Reading a nanobody's interface with a bacterial DUF4242 protein

The starting design is a nanobody that lays its CDR3 loop across a largely nonpolar patch of its target, a bacterial DUF4242 domain-containing protein. Every structure and binding effect here is computed, not measured.

Starting nanobody: EVQLVESGGGLVQPGGSLRLSCAASGRTFSVYAYAWFRQAPGQEREFVAGIRVIGGTTLYADSVRGRFTNSRDNSKNTLYLQMNSLRAEDTAVYYCAADPDPKFHFFFLPRDVDYWGQGTLVTVSS

Target: MHRYMVVRTFPAGALAGLDAAGKKAVNKCNSTHNVKWVYSYANADKTKTFCIYEGPNEQAIRDAAASNKIPVDDIIEIPVVLKPK

Here is the predicted structure of the unmutated complex.
Amino acid sequence: MHRYMVVRTFPAGALAGLDAAGKKAVNKCNSTHNVKWVYSYANADKTKTFCIYEGPNEQAIRDAAASNKIPVDDIIEIPVVLKPK
Amino acid sequence: EVQLVESGGGLVQPGGSLRLSCAASGRTFSVYAYAWFRQAPGQEREFVAGIRVIGGTTLYADSVRGRFTNSRDNSKNTLYLQMNSLRAEDTAVYYCAADPDPKFHFFFLPRDVDYWGQGTLVTVSS
């Protein structure tokens, strides 16, 4: 399992369906690809997201995104953790 | 396959109210997921309000929550968007949208919408 960051761009309002039911569906879809959503950061209007995943390889991350029908601007493997202390 | 016709747009003062209608024809109204989008000049279309097929959950963009109410009348194959407390920023062409995918959308992307209406203009001005 490897860690990836995915950059995405959305139109305004696109994430309005990401309530508890929407998140459950996303997590179930990701699990069929052996992909785990860890967390995401987004800008204030939720039009730019930085999503952290664990998965077996980059292709699995792309396949999970395609199955969820969400955009991918970039996928970056991020195996190194830099801590302030 | 479905055809969508929006109506009810017009000029309204700030703080006013307007009700939009979307008449759907063709396939059975109840098998589609429906949403309202809007497009201001120079902007991309943005999600406004939607209704999930499963469970009938109504969903709203943060910019309209508490001011707009989305509803549907299955006997008339018609969707309604009640817009209250209108502001200048609500000025846009409003579109009805339908998606025949039996799974409801969790992400409201205009590029994934299969059917659009022609739009109805709402202008909020003094």
């Amino acid at each position: 399992m490897h860690r990836y960051m995915v950059v995405r761009t959305f139109p305004a309002g696109a994430l309005a369906g990401l309530d508890a039911a929407g998140k459950k569906a996303v997590n179930k879809c990701n699990s069929t690809h052996n992909v785990k959503w860890v967390y995401s950061y987004a800008n204030a209007d939720k039009t730019k997201t930085f999503c952290i995943y664990e998965g077996p390889n980059e292709q699995a991350i792309r396949d999970a995104a395609a199955s969820n029908k969400i955009p991918v601007d970039d996928i970056i493997e991020i195996p190194v953790v830099l801590k302030p202390k | 396959e479905v055809q969508l016709v929006e109506s009810g747009g017009g000029l309204v003062q700030p703080g006013g109210s307007l009700r939009l209608s979307c008449a759907a024809s063709g396939r059975t109204f109840s098998v589609y997921a429906y949403a309202w989008f809007r497009q201001a000049p120079g902007q991309e279309r943005e999600f406004v309000a939607g209704i999930r097929v499963i469970g009938g959950t109504t969903l709203y963009a943060d910019s309209v929550r508490g001011r707009f109410t989305n509803s549907r009348d299955n006997s008339k194959n018609t969707l309604y968007l009640q817009m209250n407390s209108l502001r200048a920023e609500d000025t846009a062409v409003y579109y009805c949208a339908a998606d025949p995918d039996p799974k409801f959308h969790f992400f409201f992307l205009p590029r994934d919408v299969d059917y659009w209406g022609q739009g109805t203009l709402v202008t909020v001005s003094s």

Numbering runs sequentially along each chain, not by an antibody scheme. In CDR3, F106 rests on a target helix, F107 sits among the target's L15, L18, V26 and I70, and F108, L109 and P110 follow the target loop spanning F10 to A16. The nanobody's framework meets that loop through E46 and F47. Its R52, D62 and D101 form salt bridges with the target's D19, K46 and K69, respectively.

Edits are always to the nanobody, and each design is compared with its parent, the best so far.

Is the design with F106Y and D112N a stronger or weaker predicted binder than the start?

Result: Stronger in the prediction, so it becomes the parent. Y106 keeps the old ring's place on the target's G22 and A25. Where D112 only grazed the target's K69, N112 lies against it and hydrogen-bonds to its backbone. An amide can donate a hydrogen bond where a carboxylate cannot, which may help, though neither edit is tested alone.

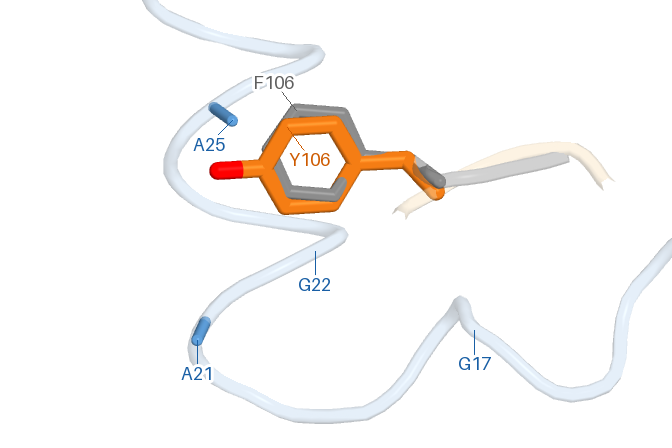
F106Y beside the target's G22 and A25, with the old side chain gray, the new one orange and target residues blue. Only one of the repeated predictions is pictured each time, with dashes for its possible hydrogen bonds; the description keeps to bonds found in a majority of the models.

If the parent acquires H105L and F107N, which way does predicted binding move?

Result: Sharply downward, most likely, and the complex cannot be modelled reliably. H105 only brushed the target's G17, whereas F107 filled a hydrophobic hollow. Putting a small polar amide there is the likelier cause.

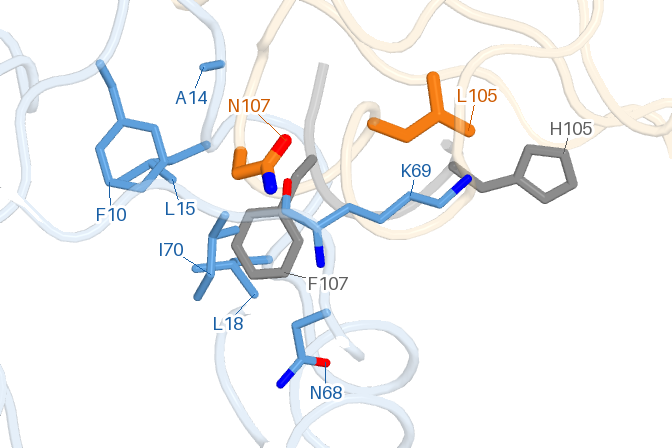
F107N and H105L, laid onto the parent's pose, near the target's L15, L18 and I70.

How do R52Q, K103Y and Y106T change predicted affinity?

Result: They probably lower it. In CDR2, neutral Q52 loses arginine's salt bridge to the target's D19 and its hydrogen bond to the G17 backbone. Y103 trades the target's S67 and N68 for C29, and the shorter T106 reaches G22 but not A25. Any of these could contribute.

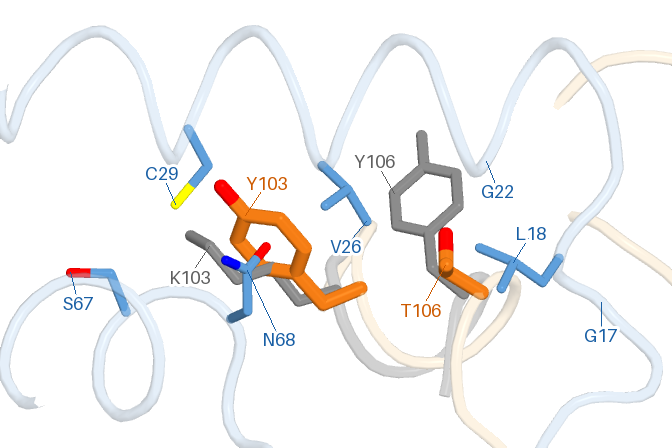
Y106T and K103Y with the target's G22, C29, S67 and N68.

Is complex formation favored or disfavored by K103Y with N112R?

Result: Strongly disfavored in the model. Y103 only skims the target's C29, S67 and N68, while R112 keeps asparagine's contacts with K69. A positive charge beside that lysine may be costly, but the contacts alone do not explain so large a drop.

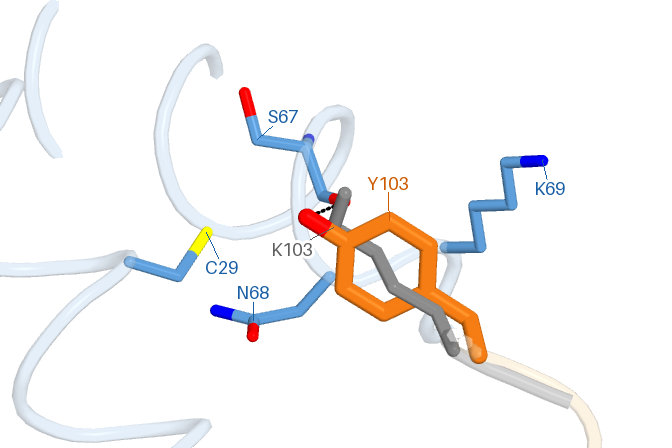
K103Y near the target's C29, S67, N68 and K69.

Is there any binding penalty from P100S, H105S and F107Y?

Result: None is predicted, and no bonus either, so the parent stays. Position 100 remains off the interface, and S105 brushes the target's G17 as histidine did. Y107 keeps the ring's hydrophobic partners and adds the target's F10, suggesting that the hollow accepts tyrosine.

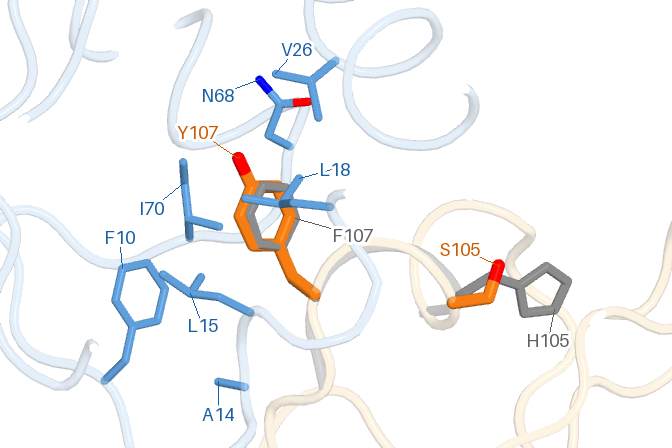
F107Y and H105S with the target's F10, L15, L18, V26 and I70.

What is the call on L59M, D101E and F108M: keep, cut or indifferent?

Result: Cut; predicted binding worsens. M59, in CDR2, settles against the target's G17, but E101 loses aspartate's salt bridge to K69. M108 preserves the backbone hydrogen bond to the target's A14 while losing A16, which a flat ring may cover better than a flexible chain.

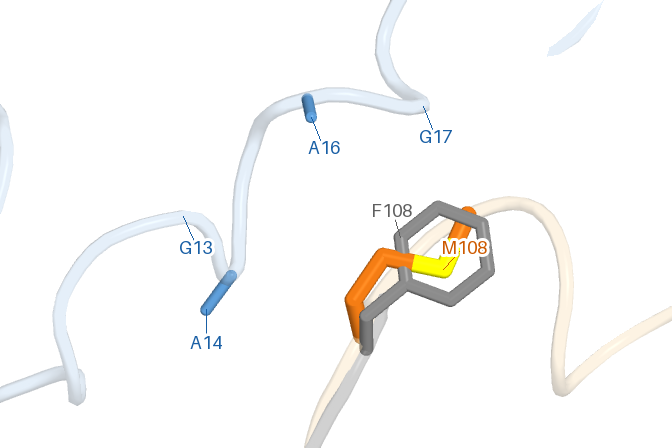
F108M beside the target's A14 and A16.

Do L59I, K103S and N112Y make a stronger or weaker binder?

Result: Much weaker, by prediction. I59 sits closer against the target's A16 and G17, but S103 leaves S67 and N68, and Y112 touches K69 without the backbone hydrogen bond. The nanobody's D62 also loses its salt bridge. These lost polar contacts may outweigh the added packing.

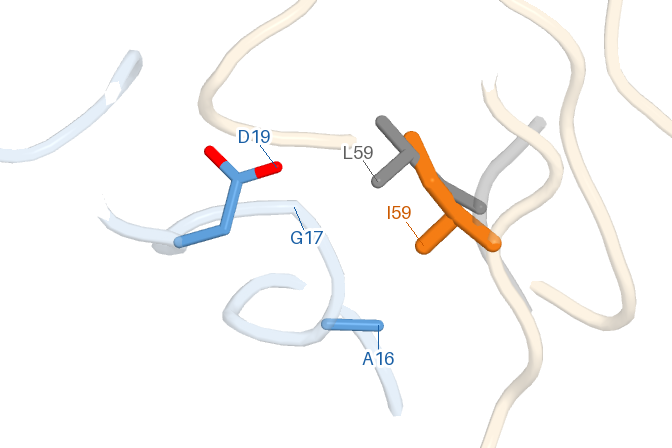
L59I near the target's A16, G17 and D19.

Suppose the parent gains F108L, L109Q and P110Y: where does binding go?

Result: The model sends it far downward. L108 keeps its backbone hydrogen bond but no longer covers the target's A14 and A16. Q109 gains a hydrogen bond to the target's K69 backbone, and Y110 leans on P11. Plausibly, these cannot repay removing a ring and putting a polar group against the target's F10.

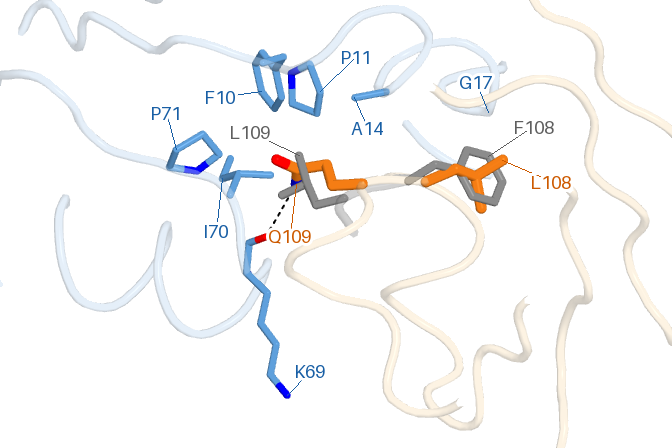
L109Q and F108L with the target's F10, P11, A14 and K69.

What do P102E, F107Y and L109I do to affinity?

Result: They are predicted to raise it, making this the new parent. Y107 again adds the target's F10, and branched I109 reaches I70 as well as F10 and P11. E102 only grazes the target's K69, and the nanobody's D101 loses its salt bridge there. F107Y appeared earlier in a neutral design, so the gain may depend on its companions.

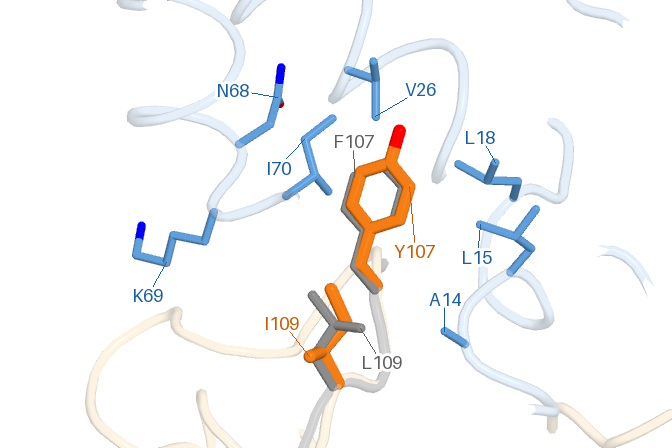
F107Y and L109I with the target's L15, L18, V26 and I70.

Do Y106F, Y107L and I109L favor or disfavor the complex?

Result: They heavily disfavor it in the prediction. L107 loses the target's L18 and V26, F106 shifts toward V26, N68 and I70, and L109 exchanges F10 and I70 for A14. Leucine may underfill the hollow at 107, leaving its neighbors to rearrange.

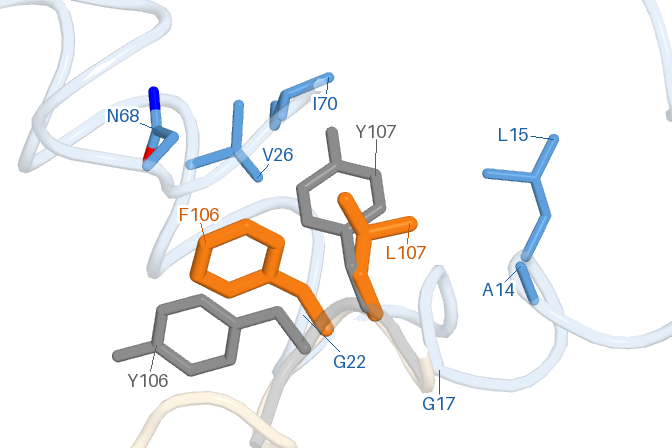
Y106F and Y107L with the target's L15, G22, V26, N68 and I70.

Do F108Y and I109L carry a binding penalty?

Result: Yes, a predicted penalty. Y108 keeps the backbone hydrogen bond to the target's A14 but loses A16, while L109 touches the same residues as isoleucine. The hydroxyl may suit this nonpolar loop poorly, though the two effects cannot be separated.

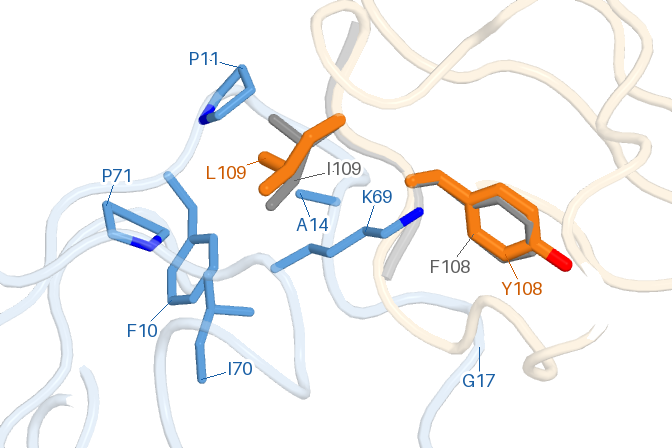
I109L and F108Y with the target's F10, P11, A14, G17 and I70.

Keep, cut or indifferent on A33V, K103A and H105S?

Result: Keep; predicted binding improves, and this becomes the parent. Position 33, in CDR1, stays off the target, A103 gives up lysine's contact with the target's K69, and S105 just brushes G17. N112 settles back against K69. Removing a positive charge near that lysine may help, but the contacts offer no clear explanation.

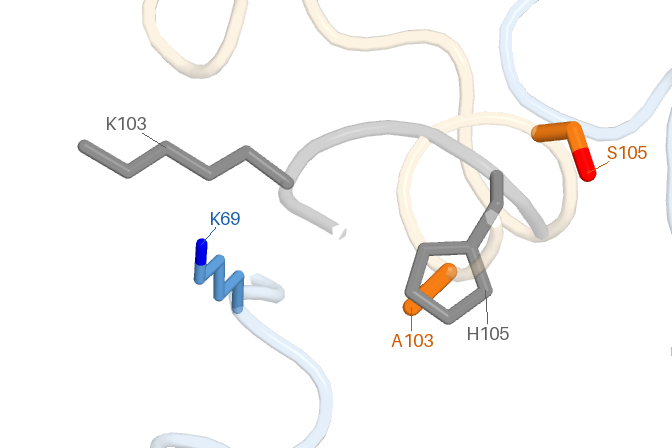
H105S and K103A with the target's K69.

With Y32A and Y34M, is the nanobody a stronger or weaker binder?

Result: Neither; it is predicted to be about on par, and the parent stays. These CDR1 positions make no steady contact before or after, which probably explains why both rings can go.

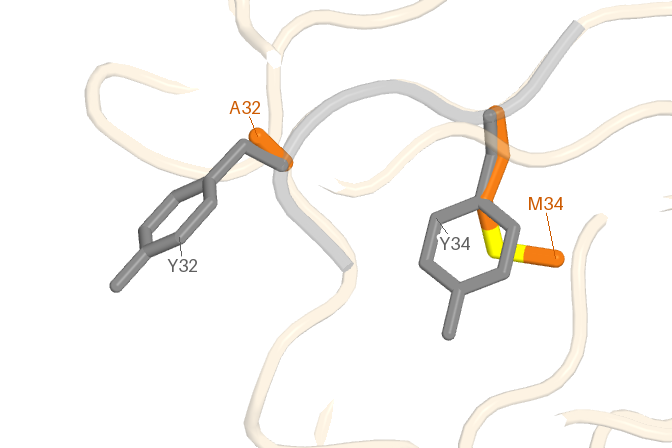
Y32A and Y34M, with no target residue close enough to draw.

If R52H and L59R enter the parent, which way does binding move?

Result: Steeply downward, the model says. H52 loses its hold on the target's G17 and D19, and R59 takes over both the hydrogen bond and the salt bridge. Meanwhile, the nanobody's D62 loses its bridge to the target's K46. The same bonds made from another position seem to be no substitute.

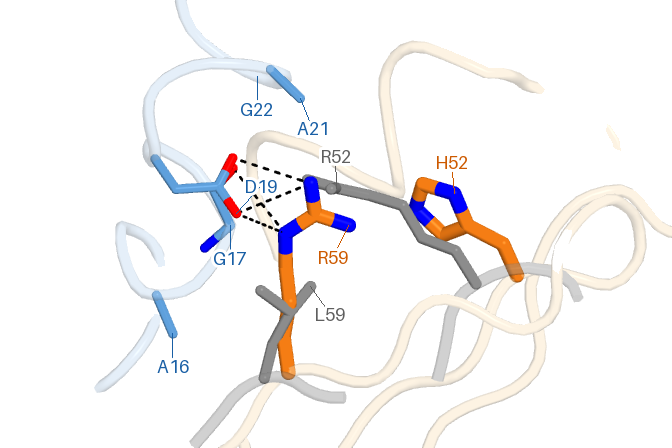
L59R and R52H near the target's G17 and D19.

How does affinity respond to Y32K, I109P and N112D?

Result: Predicted affinity falls greatly, with no dependable bound arrangement. Y32 was off the interface, but I109 lay on the target's F10 and I70, and N112 bonded to the K69 backbone. Proline may distort the loop, and aspartate lacks the amide's donor.

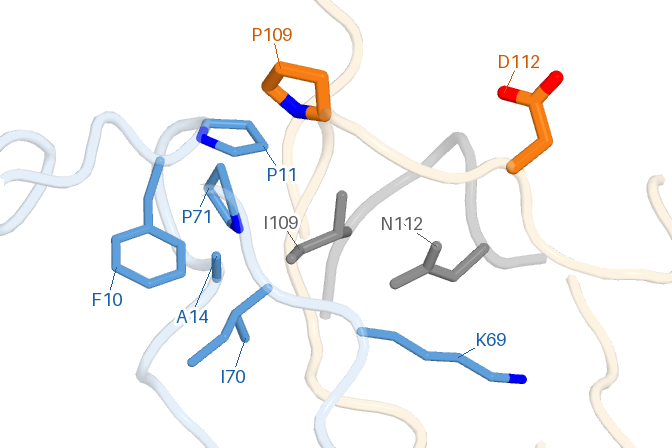
I109P and N112D, laid onto the parent's pose, near the target's F10, K69 and I70.

Is the complex favored or disfavored by D101A and Y107R?

Result: Greatly disfavored in the model, which finds no convincing placement. D101 now only grazes the target's K69 in the parent, so suspicion falls on R107, which would bring a charge into the hydrophobic hollow.

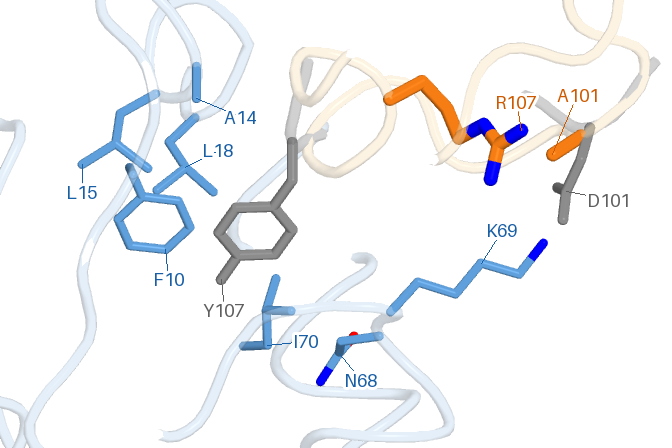
Y107R and D101A, laid onto the parent's pose, near the target's F10, L15, L18 and I70.

Does binding pay a price for L59V and F108A?

Result: Yes, a large predicted one, and the docking becomes uncertain. L59 rested on the target's G17, and F108 on A14. Alanine could still make the backbone hydrogen bond, so the missing side-chain bulk is a plausible cause.

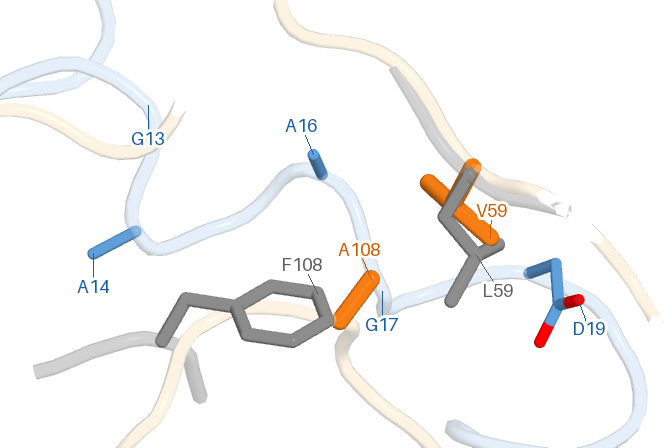
F108A and L59V, laid onto the parent's pose, near the target's A14, A16 and G17.

What is the verdict on R52Q, D101R and I109Y?

Result: Cut; predicted binding is far worse, without a trustworthy pose. Q52 cannot form a salt bridge with the target's D19, R101 may repel K69, and Y109 may crowd the space by F10 and I70. Their shares are unknown.

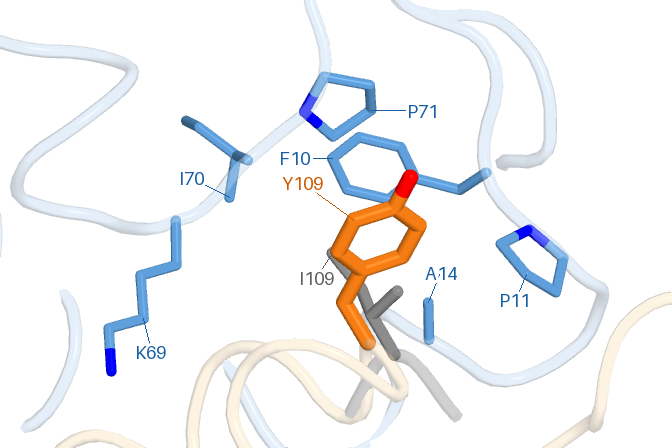
I109Y with the target's F10, P11 and I70.

Is a design with Y107L, I109L and P110A stronger or weaker than the parent?

Result: Far weaker in the prediction. L107 loses the target's L18, V26 and N68, L109 touches only P11, and A110 lets go of P11. Framework contacts with the target's A12 and K46 vanish too, suggesting that the fit of CDR3 helps seat the whole nanobody.

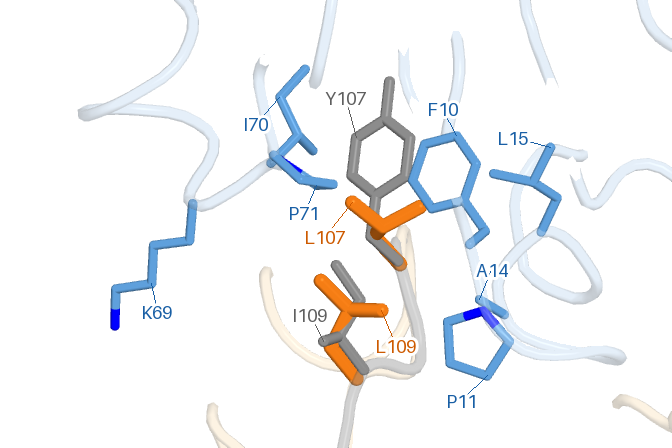
Y107L and I109L with the target's F10, P11, L15 and I70.

The best design overall carries A33V, P102E, K103A, H105S, F106Y, F107Y, L109I and D112N. It is predicted to bind far better than the start, with a confidently modelled interface.

Final nanobody: EVQLVESGGGLVQPGGSLRLSCAASGRTFSVYVYAWFRQAPGQEREFVAGIRVIGGTTLYADSVRGRFTNSRDNSKNTLYLQMNSLRAEDTAVYYCAADPDEAFSYYFIPRNVDYWGQGTLVTVSS

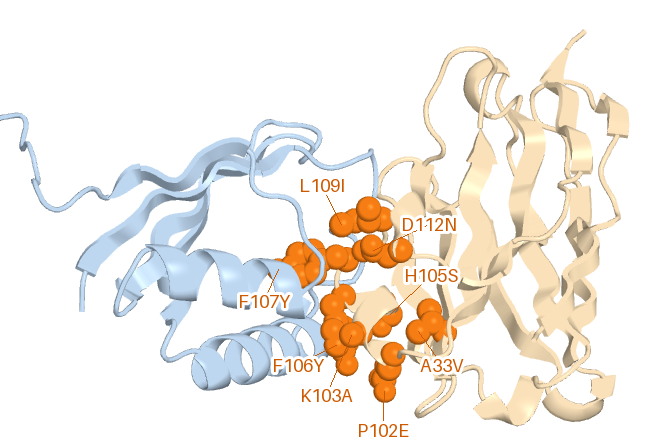
The final complex, with the target pale blue, the nanobody pale orange and changed side chains as orange spheres.

What does this target want? Since the edits came in groups, the lessons are inferences. The predictions favor an aromatic core in CDR3: tyrosine at 106 against the target's helix, tyrosine at 107 in the hollow formed by the target's F10, L15, L18, V26 and I70, and phenylalanine at 108 over its A14. Next to these, they favor isoleucine at 109, proline at 110, and asparagine at 112 to bond with the target's K69 backbone.

Beyond CDR3, the favored designs keep R52 paired with the target's D19, L59 on its G17, and the framework contacts of E46, F47 and D62. Small side chains suffice at 103 and 105, and positions 32 and 34 appear tolerant. The predictions argue against smaller or charged residues at 107, and against replacing F108, R52 or N112, even when the substitute keeps some of the same contacts.